Nanobody variants against a Faecalibaculum PTS EIIB protein

The surface this nanobody covers has two sides. On one, strands present tyrosines among charged side chains, next to a short loop ending in alanine and leucine. On the other, helices offer isoleucine and methionine alongside polar and acidic residues. The target is a PTS EIIB type-3 domain-containing protein from Faecalibaculum.

Target sequence: MRRQTAGFDREQSRRNAGCIHKDLAALHLDNVCISRKPGQEGMDICTDRYKAMISFHDDIIELYIEERLTGALVYYLHFETYDYEESMNNLRSFFDVLLERKPVPGTECTAAEGMRILICCTSGITSSMYAQILQEKLEPAGVQVDARSYMMLEPADDQYDLILLAPQIRYALPDLQAQYGSDKVHMISAMDFATGSWSGLPLVS

Starting nanobody: QLQLVESGGGLVQAGGSMRLSCAASRNIRVYKMGWHRQAPGKQRELVAKILGLTTDYADSVKGRFTISRDNTKNTVYLQMNSLKVEDTAVYYCAAQSRAQNRWYWGQGTQVTVSS

Here is the predicted structure of the unmutated complex.
């Protein structure tokens, strides 16, 4: 059994990315145009409504969906492939949106007034983007949203009302719940995180 | 609320190079950033965009232009090589906010390529 420090084994992560790339290369979907651009790792995917990209950068995958008519970014997720099952979960959520198997969750602004929320991540751009969306949508309710690497958490961070974990750090959930309480520490689903939504979070009850 | 200021434009001879900069007033890490251009009498067109680790380019500039960013300086760059007279335009920095579903634009910087 391999021991890890800082949360991942890069060689395993690369093997997982390779496996995923091979599986996607064999992918066939009805009514979907799949292509690969020269000089880029991954694939472009087009439907009637969306254009999307799956990009590989060493052991990192980016998932990107844009509405064709408006250019609006409706899905964005960036993750290391350390955990194969979580990586496949992320891809499932991507295809659920792309193939219109599930609606994009709502973004209604009905959080508890004055709430203090901490978004925890490794160091990803998607975590900062998610925190920005939440902060701007919930600012009228006086909600404060901060983002921080989970490795930079301090005992004083117990002062937040909610500590929300990016999907990329699901492995940290048990330890953080033990430290801060299971009623305070929650996972953000890959769907909510990628679409900038919070339908599954205890902001609105 | 987001302010974008372009710099680095000017006159350059065909075949030359030029680097444009776009300074942002807020953390650019959370925006889809891009460069657009508008030649006289033409519609504004996308030149390059960057989101996360992914970049994309208009076909007319592929291989010649490179978009990059420095998150610590909140600055986006456009390196333009092998410039052509057809690249003459006002170049605009742009940012797309997902939270507000809107675009922010700079004032533009003129690039003139002489033959």
């Amino acid at each position: 059994m391999r021991r890890q420090t800082a949360g991942f084994d890069r060689e395993q992560s690369r093997r997982n990315a390779g496996c995923i790339h091979k599986d996607l290369a064999a992918l066939h979907l009805d009514n979907v145009c799949i292509s690969r651009k020269p000089g880029q790792e991954g694939m472009d995917i087009c439907t009637d409504r969306y254009k999307a990209m799956i990009s590989f950068h060493d052991d990192i995958i980016e998932l990107y969906i844009e509405e064709r008519l408006t250019g609006a970014l409706v899905y964005y997720l960036h993750f290391e492939t350390y955990d194969y099952e979580e990586s496949m979960n992320n891809l499932r959520s991507f295809f659920d949106v792309l193939l219109e198997r599930k609606p994009v969750p709502g973004t209604e602004c009905t959080a508890a007034e004055g709430m203090r929320i901490l978004i925890c991540c490794t160091s990803g751009i998607t975590s900062s983007m998610y925190a920005q969306i939440l902060q701007e949508k919930l600012e009228p309710a006086g909600v404060q949203v901060d983002a921080r690497s989970y490795m930079m958490l301090e005992p004083a961070d117990d002062q937040y009302d909610l500590i929300l974990l990016a999907p990329q750090i699901r492995y940290a959930l048990p330890d953080l719940q033990a430290q801060y309480g299971s009623d305070k520490v929650h996972m953000i689903s890959a769907m909510d995180f990628a679409t900038g939504s919070w339908s599954g979070l205890p902001l609105v009850s | 609320q987001l302010q974008l200021v372009e710099s680095g434009g000017g006159l350059v001879q065909a075949g030359g190079s030029m680097r444009l900069s776009c300074a942002a007033s807020r953390n650019i890490r959370v925006y889809k950033m891009g460069w657009h251009r508008q030649a006289p009498g033409k519609q504004r067109e996308l030149v390059a965009k960057i989101l996360g680790l992914t970049t994309d380019y208009a076909d007319s500039v592929k291989g010649r232009f490179t978009i990059s960013r420095d998150n610590t300086k909140n600055t986006v760059y456009l390196q333009m090589n092998s410039l052509k007279v057809e690249d003459t335009a006002v170049y605009y920095c742009a940012a797309q906010s997902r939270a507000q579903n809107r675009w922010y634009w700079g004032q533009g910087t003129q690039v003139t390529v002489s033959s």

All structures and binding outcomes here are computed, not measured, and may be mistaken. Each variant is made from and compared with the current lead, initially the starting nanobody. Changes are always in the binder, whose binding loops are CDR1, CDR2 and CDR3. Numbering runs sequentially along each chain, without an antibody scheme.

1. What happens with L53→I and D56→T in CDR2? Prediction: The variant ranks worse. Binder L53 rests against target H57, I60, E62 and H78, while binder D56 only grazes target K37. The changed binder cannot be placed reliably. Isoleucine branches closer to the backbone and may fit less well, but the effects of the two changes cannot be separated.

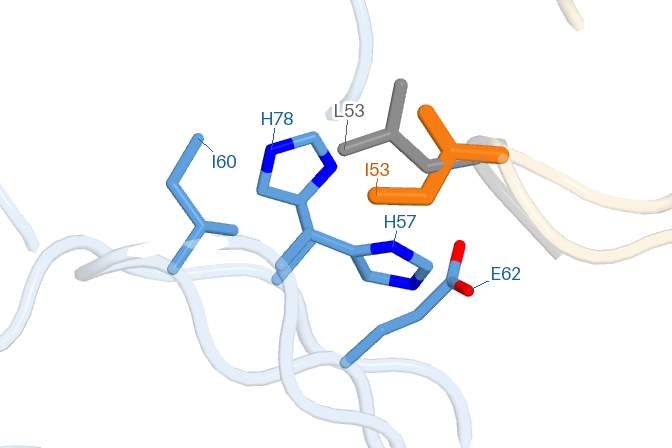
L53→I near target H57, I60, E62 and H78, with the old side chain gray, the new one orange and target residues blue. In every panel, a dashed line is a polar contact in that particular model; the description keeps to bonds found in a majority of the models.

2. How does A99→D in CDR3 fare? Prediction: It is less likely to bind, by the model. Alanine sits against target I133 and E136. Aspartate gives up that packing and brings a negative charge near E136, so repulsion is a plausible cause. Binder T54 also loses its hydrogen bond to target S55.

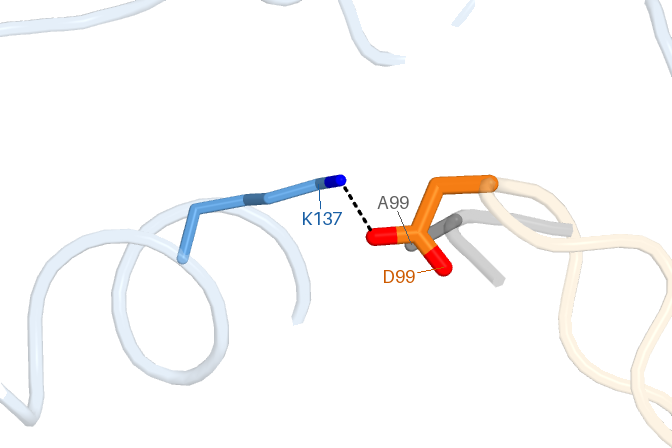
A99→D with target K137, the old binder superimposed on the new pose.

3. What does R29→V do in CDR1? Prediction: The ranking is about the same, and the current lead stays. Arginine contacts target I125 and S128, hydrogen-bonding to the serine. Valine keeps only the I125 contact, which suggests that the hydrogen bond contributes little.

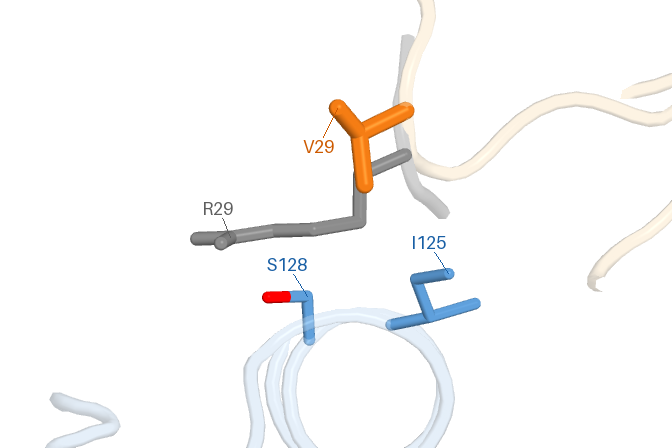
R29→V beside target I125 and S128.

4. Where does L51→F in CDR2 rank? Prediction: It ranks worse than the current lead. Leucine lies against target Y64, L73 and Y76. Phenylalanine keeps these and reaches target M129. Elsewhere, binder D56 gains a salt bridge to target K51 and binder N101 meets target A72, while binder R98 loses its hydrogen bond to the target L73 backbone. The contacts do not clearly explain the result, though the ring may be too bulky here.

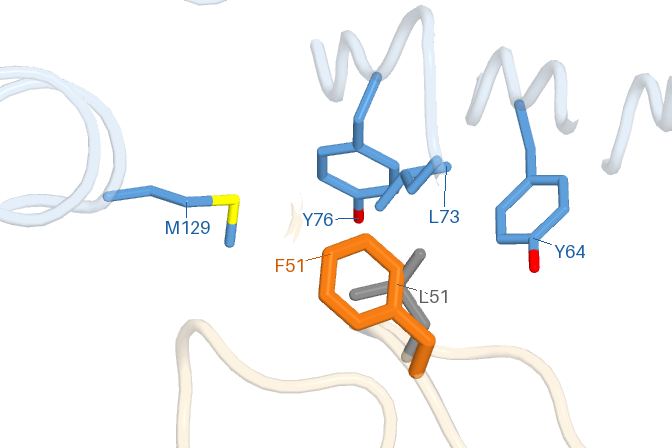
L51→F among target Y64, L73, Y76 and M129.

5. What follows from R29→H in CDR1 with N101→D in CDR3? Prediction: By the model, binding is about as likely as before, and neither change is kept. Like valine, histidine retains target I125 and lets go of S128. Binder residue 101 only brushes target A72 in either form. Both positions appear tolerant.

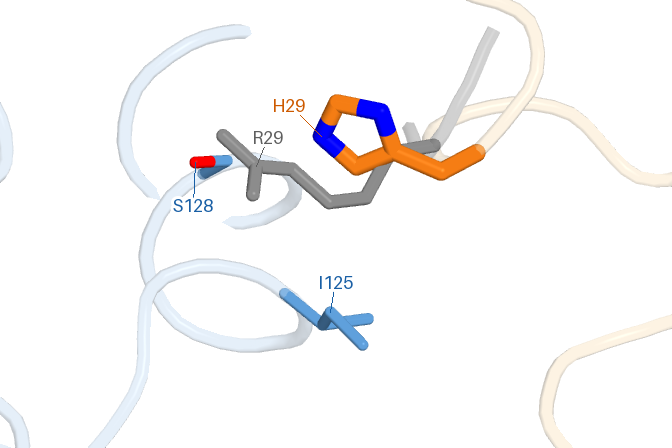
R29→H beside target I125 and S128.

6. What is the effect of R98→G in CDR3? Prediction: This variant ranks worse. Arginine lies against target L73 and I133 and hydrogen-bonds to the backbone of target L73, A194 and T195. With glycine, no dependable binding arrangement emerges. Removing the side chain probably costs both packing and polar anchoring, and may loosen the loop.

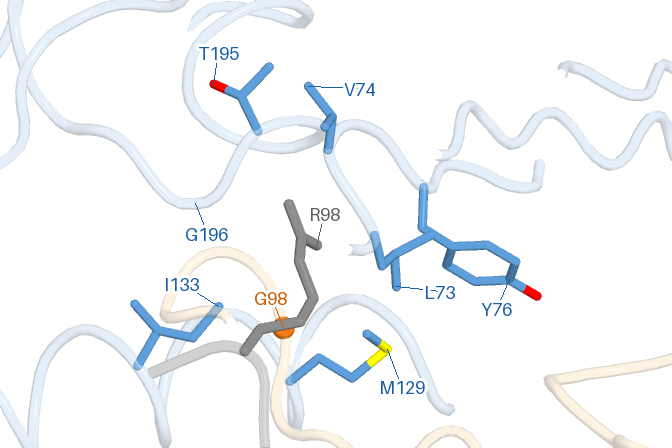
R98→G with nearby target residues including L73, I133 and T195.

7. How does S97→Y in CDR3 compare? Prediction: It is far less likely to bind, by the model. Serine makes only glancing contact with target E136, and the tyrosine variant's position on the target is uncertain. Lost serine contacts hardly explain so large a drop. There may be no room for a large side chain.

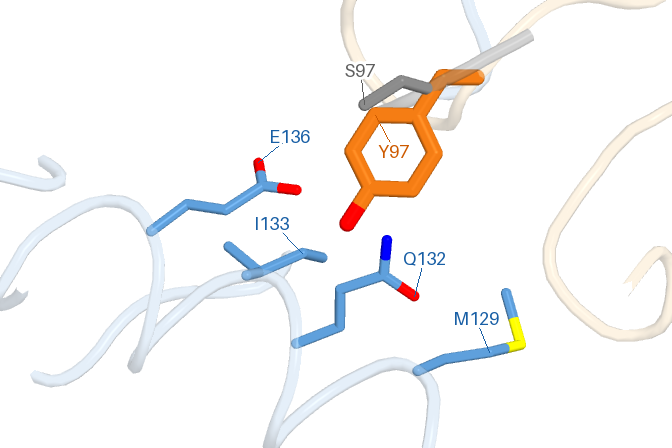
S97→Y near target M129, Q132, I133 and E136.

8. What comes of pairing K49→V in CDR2 with R98→M in CDR3? Prediction: The pair ranks far worse. Binder K49 forms a salt bridge with target E66 and a hydrogen bond with target Y64, despite the like charge of target K51 nearby. Valine can make neither bond, and methionine lacks arginine's hydrogen-bond donors. The complex cannot be modelled reliably, and either change or both could be responsible.

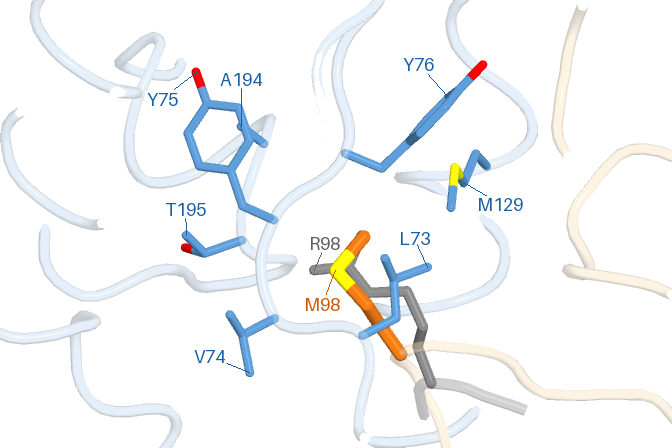
R98→M with target residues including L73, Y75, A194 and T195.

9. And R98→K on its own? Prediction: The model makes it less likely to bind. Lysine preserves the positive charge, yet the binder finds no convincing placement. Charge alone seems insufficient: arginine's flat guanidinium group can donate hydrogen bonds in a geometry that may better suit the target backbone around A194 and T195.

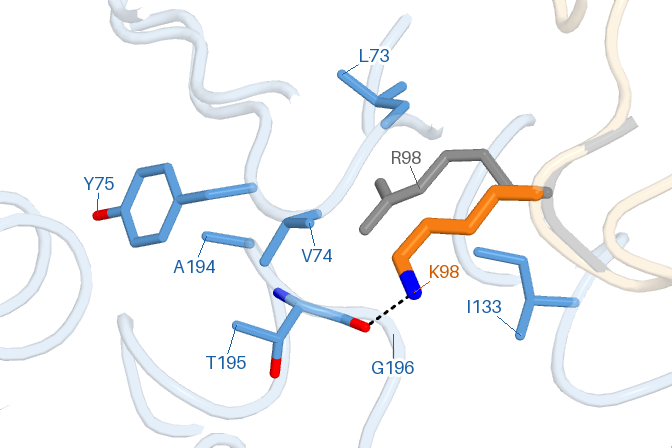
R98→K with target residues including L73, I133, A194 and T195.

10. How does G52→Y in CDR2 turn out? Prediction: It ranks worse. Glycine scarcely meets target E62, Y76 and I125, whereas tyrosine presses against target H78 and I125. The added contact may come at the cost of crowding or an altered loop shape.

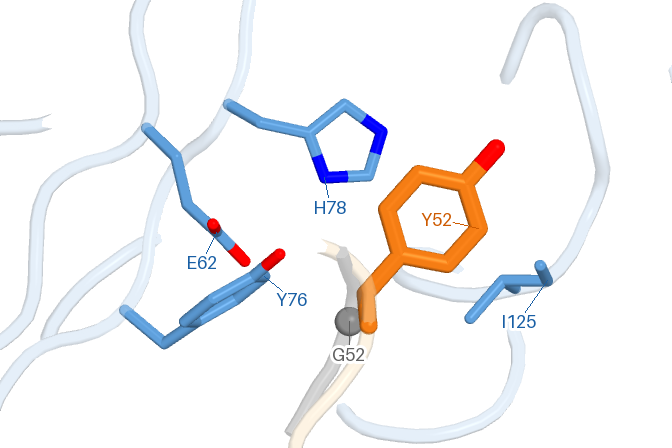
G52→Y among target E62, Y76, H78 and I125.

11. What about G52→A at the same position? Prediction: Binding is less likely, by the model. Alanine adds packing against target Y76, which glycine only skims. Since both a methyl group and a large ring lower the ranking, this loop may need the close approach or backbone angles that glycine allows.

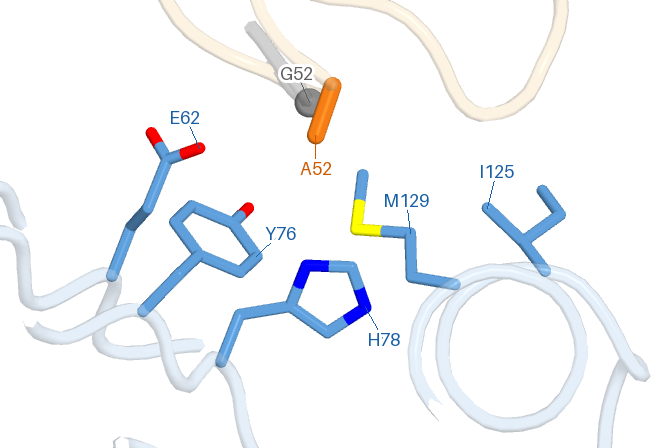
G52→A among target E62, Y76, H78, I125 and M129.

12. What happens with Q96→F in CDR3? Prediction: The variant ranks far better and becomes the current lead. Glutamine hydrogen-bonds to the backbone of target G71. Phenylalanine instead lies against A72 and L73 in the same target loop, and covering these nonpolar side chains probably outweighs the lost bond. Binder W103 also gains contact with target G71 and a hydrogen bond to the target T70 backbone, while binder T54 loses its bond to target S55.

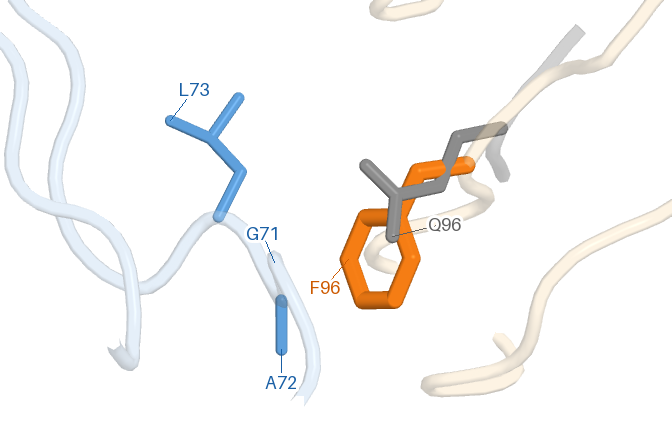
Q96→F beside target G71, A72 and L73.

13. Where does L51→I in CDR2 rank? Prediction: It ranks better and is carried forward alongside F96. Isoleucine keeps leucine's contacts with target Y64, L73 and Y76 and adds target E66. Binder K32 now leans on target L73 too. Taken with the phenylalanine result at position 51, this suggests that shape matters more than added bulk.

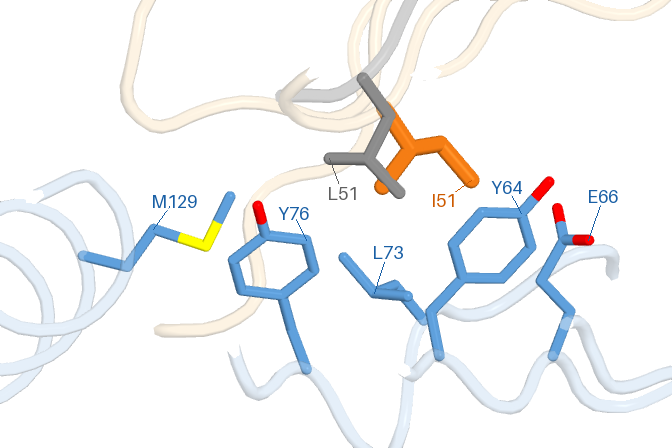
L51→I among target Y64, E66, L73, Y76 and M129.

14. What do S97→L and R98→F do together in CDR3? Prediction: The variant is far less likely to bind, by the model, and is set aside. Serine's faint contact with target E136 gives way to a leucine with no consistent partner. Phenylalanine retains target L73 and I133 and adds V74, but cannot make arginine's hydrogen bonds to the A194 and T195 backbone. CDR1 contacts shift as well: binder R29 and Y31 gain packing, binder R26 loses its salt bridge to target E136, and binder V30 leaves target M129 and Q132. Earlier variants make both changes suspect.

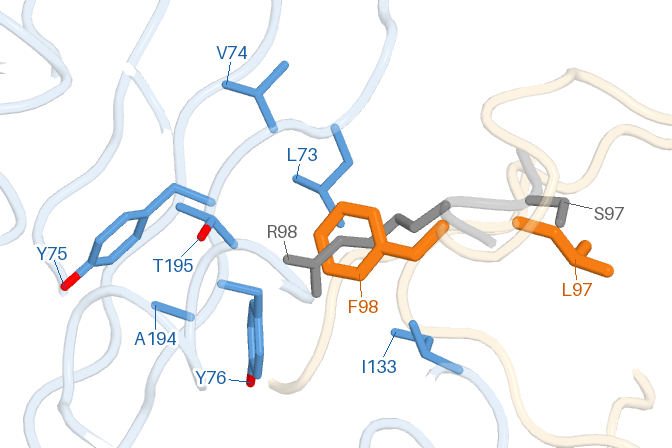
S97→L and R98→F with target residues including L73, V74, I133, A194 and T195.

15. How do R29→M and V30→A in CDR1 fare? Prediction: Together they rank better, and this variant becomes the current lead. Arginine's packing against target I125 gives way to light methionine contacts along that helix. Alanine keeps valine's contacts with target M129 and Q132 but drops S128. The binder N27 backbone gains a hydrogen bond to target Q132, and binder R26 settles against target E136. Binder L53, R98 and A99 lose links to target H57, T195 and E136, respectively. CDR1 may sit more comfortably on the helix, but neither change can be credited alone.

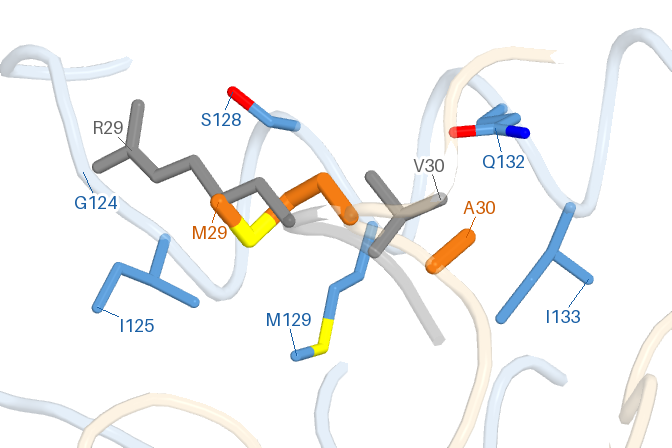
R29→M and V30→A near target residues including I125, S128, M129 and Q132.

The best design of the series carries R29→M, V30→A, L51→I and Q96→F. It ranks far better than the start, and its interface is predicted with confidence.

Final sequence: QLQLVESGGGLVQAGGSMRLSCAASRNIMAYKMGWHRQAPGKQRELVAKIIGLTTDYADSVKGRFTISRDNTKNTVYLQMNSLKVEDTAVYYCAAFSRAQNRWYWGQGTQVTVSS

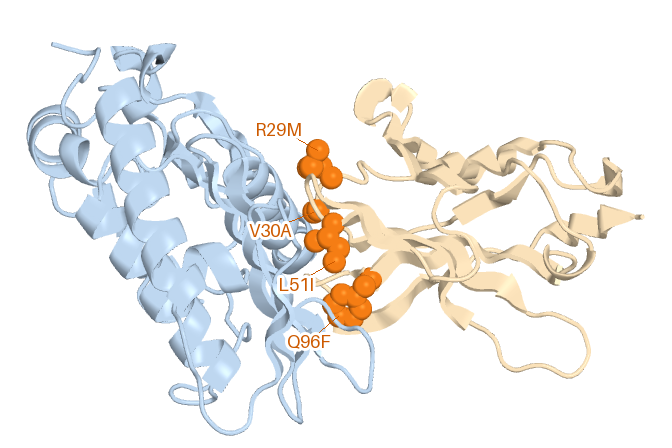
The whole final complex, with the target pale blue, the binder pale orange and side chains that differ from the start as orange spheres.

Against this target, the predictions favor nonpolar packing around target L73, with an aromatic ring at binder position 96 and isoleucine at 51. They favor arginine at binder 98, which combines packing against target L73 and I133 with a hydrogen bond to the A194 backbone. In the best design, binder K32 and K49 pair with target E66, binder R26 pairs with target E136 and E139, and binder L53, T54 and W103 add packing and hydrogen bonds, though none of these is varied alone.

Small residues are preferred at binder G52, S97 and A99. Binder position 29 accepts several side chains, and methionine there is favored together with alanine at 30. The predictions argue against replacing binder R98, enlarging G52 or S97, putting phenylalanine at 51, or placing an acid at 99 beside target E136.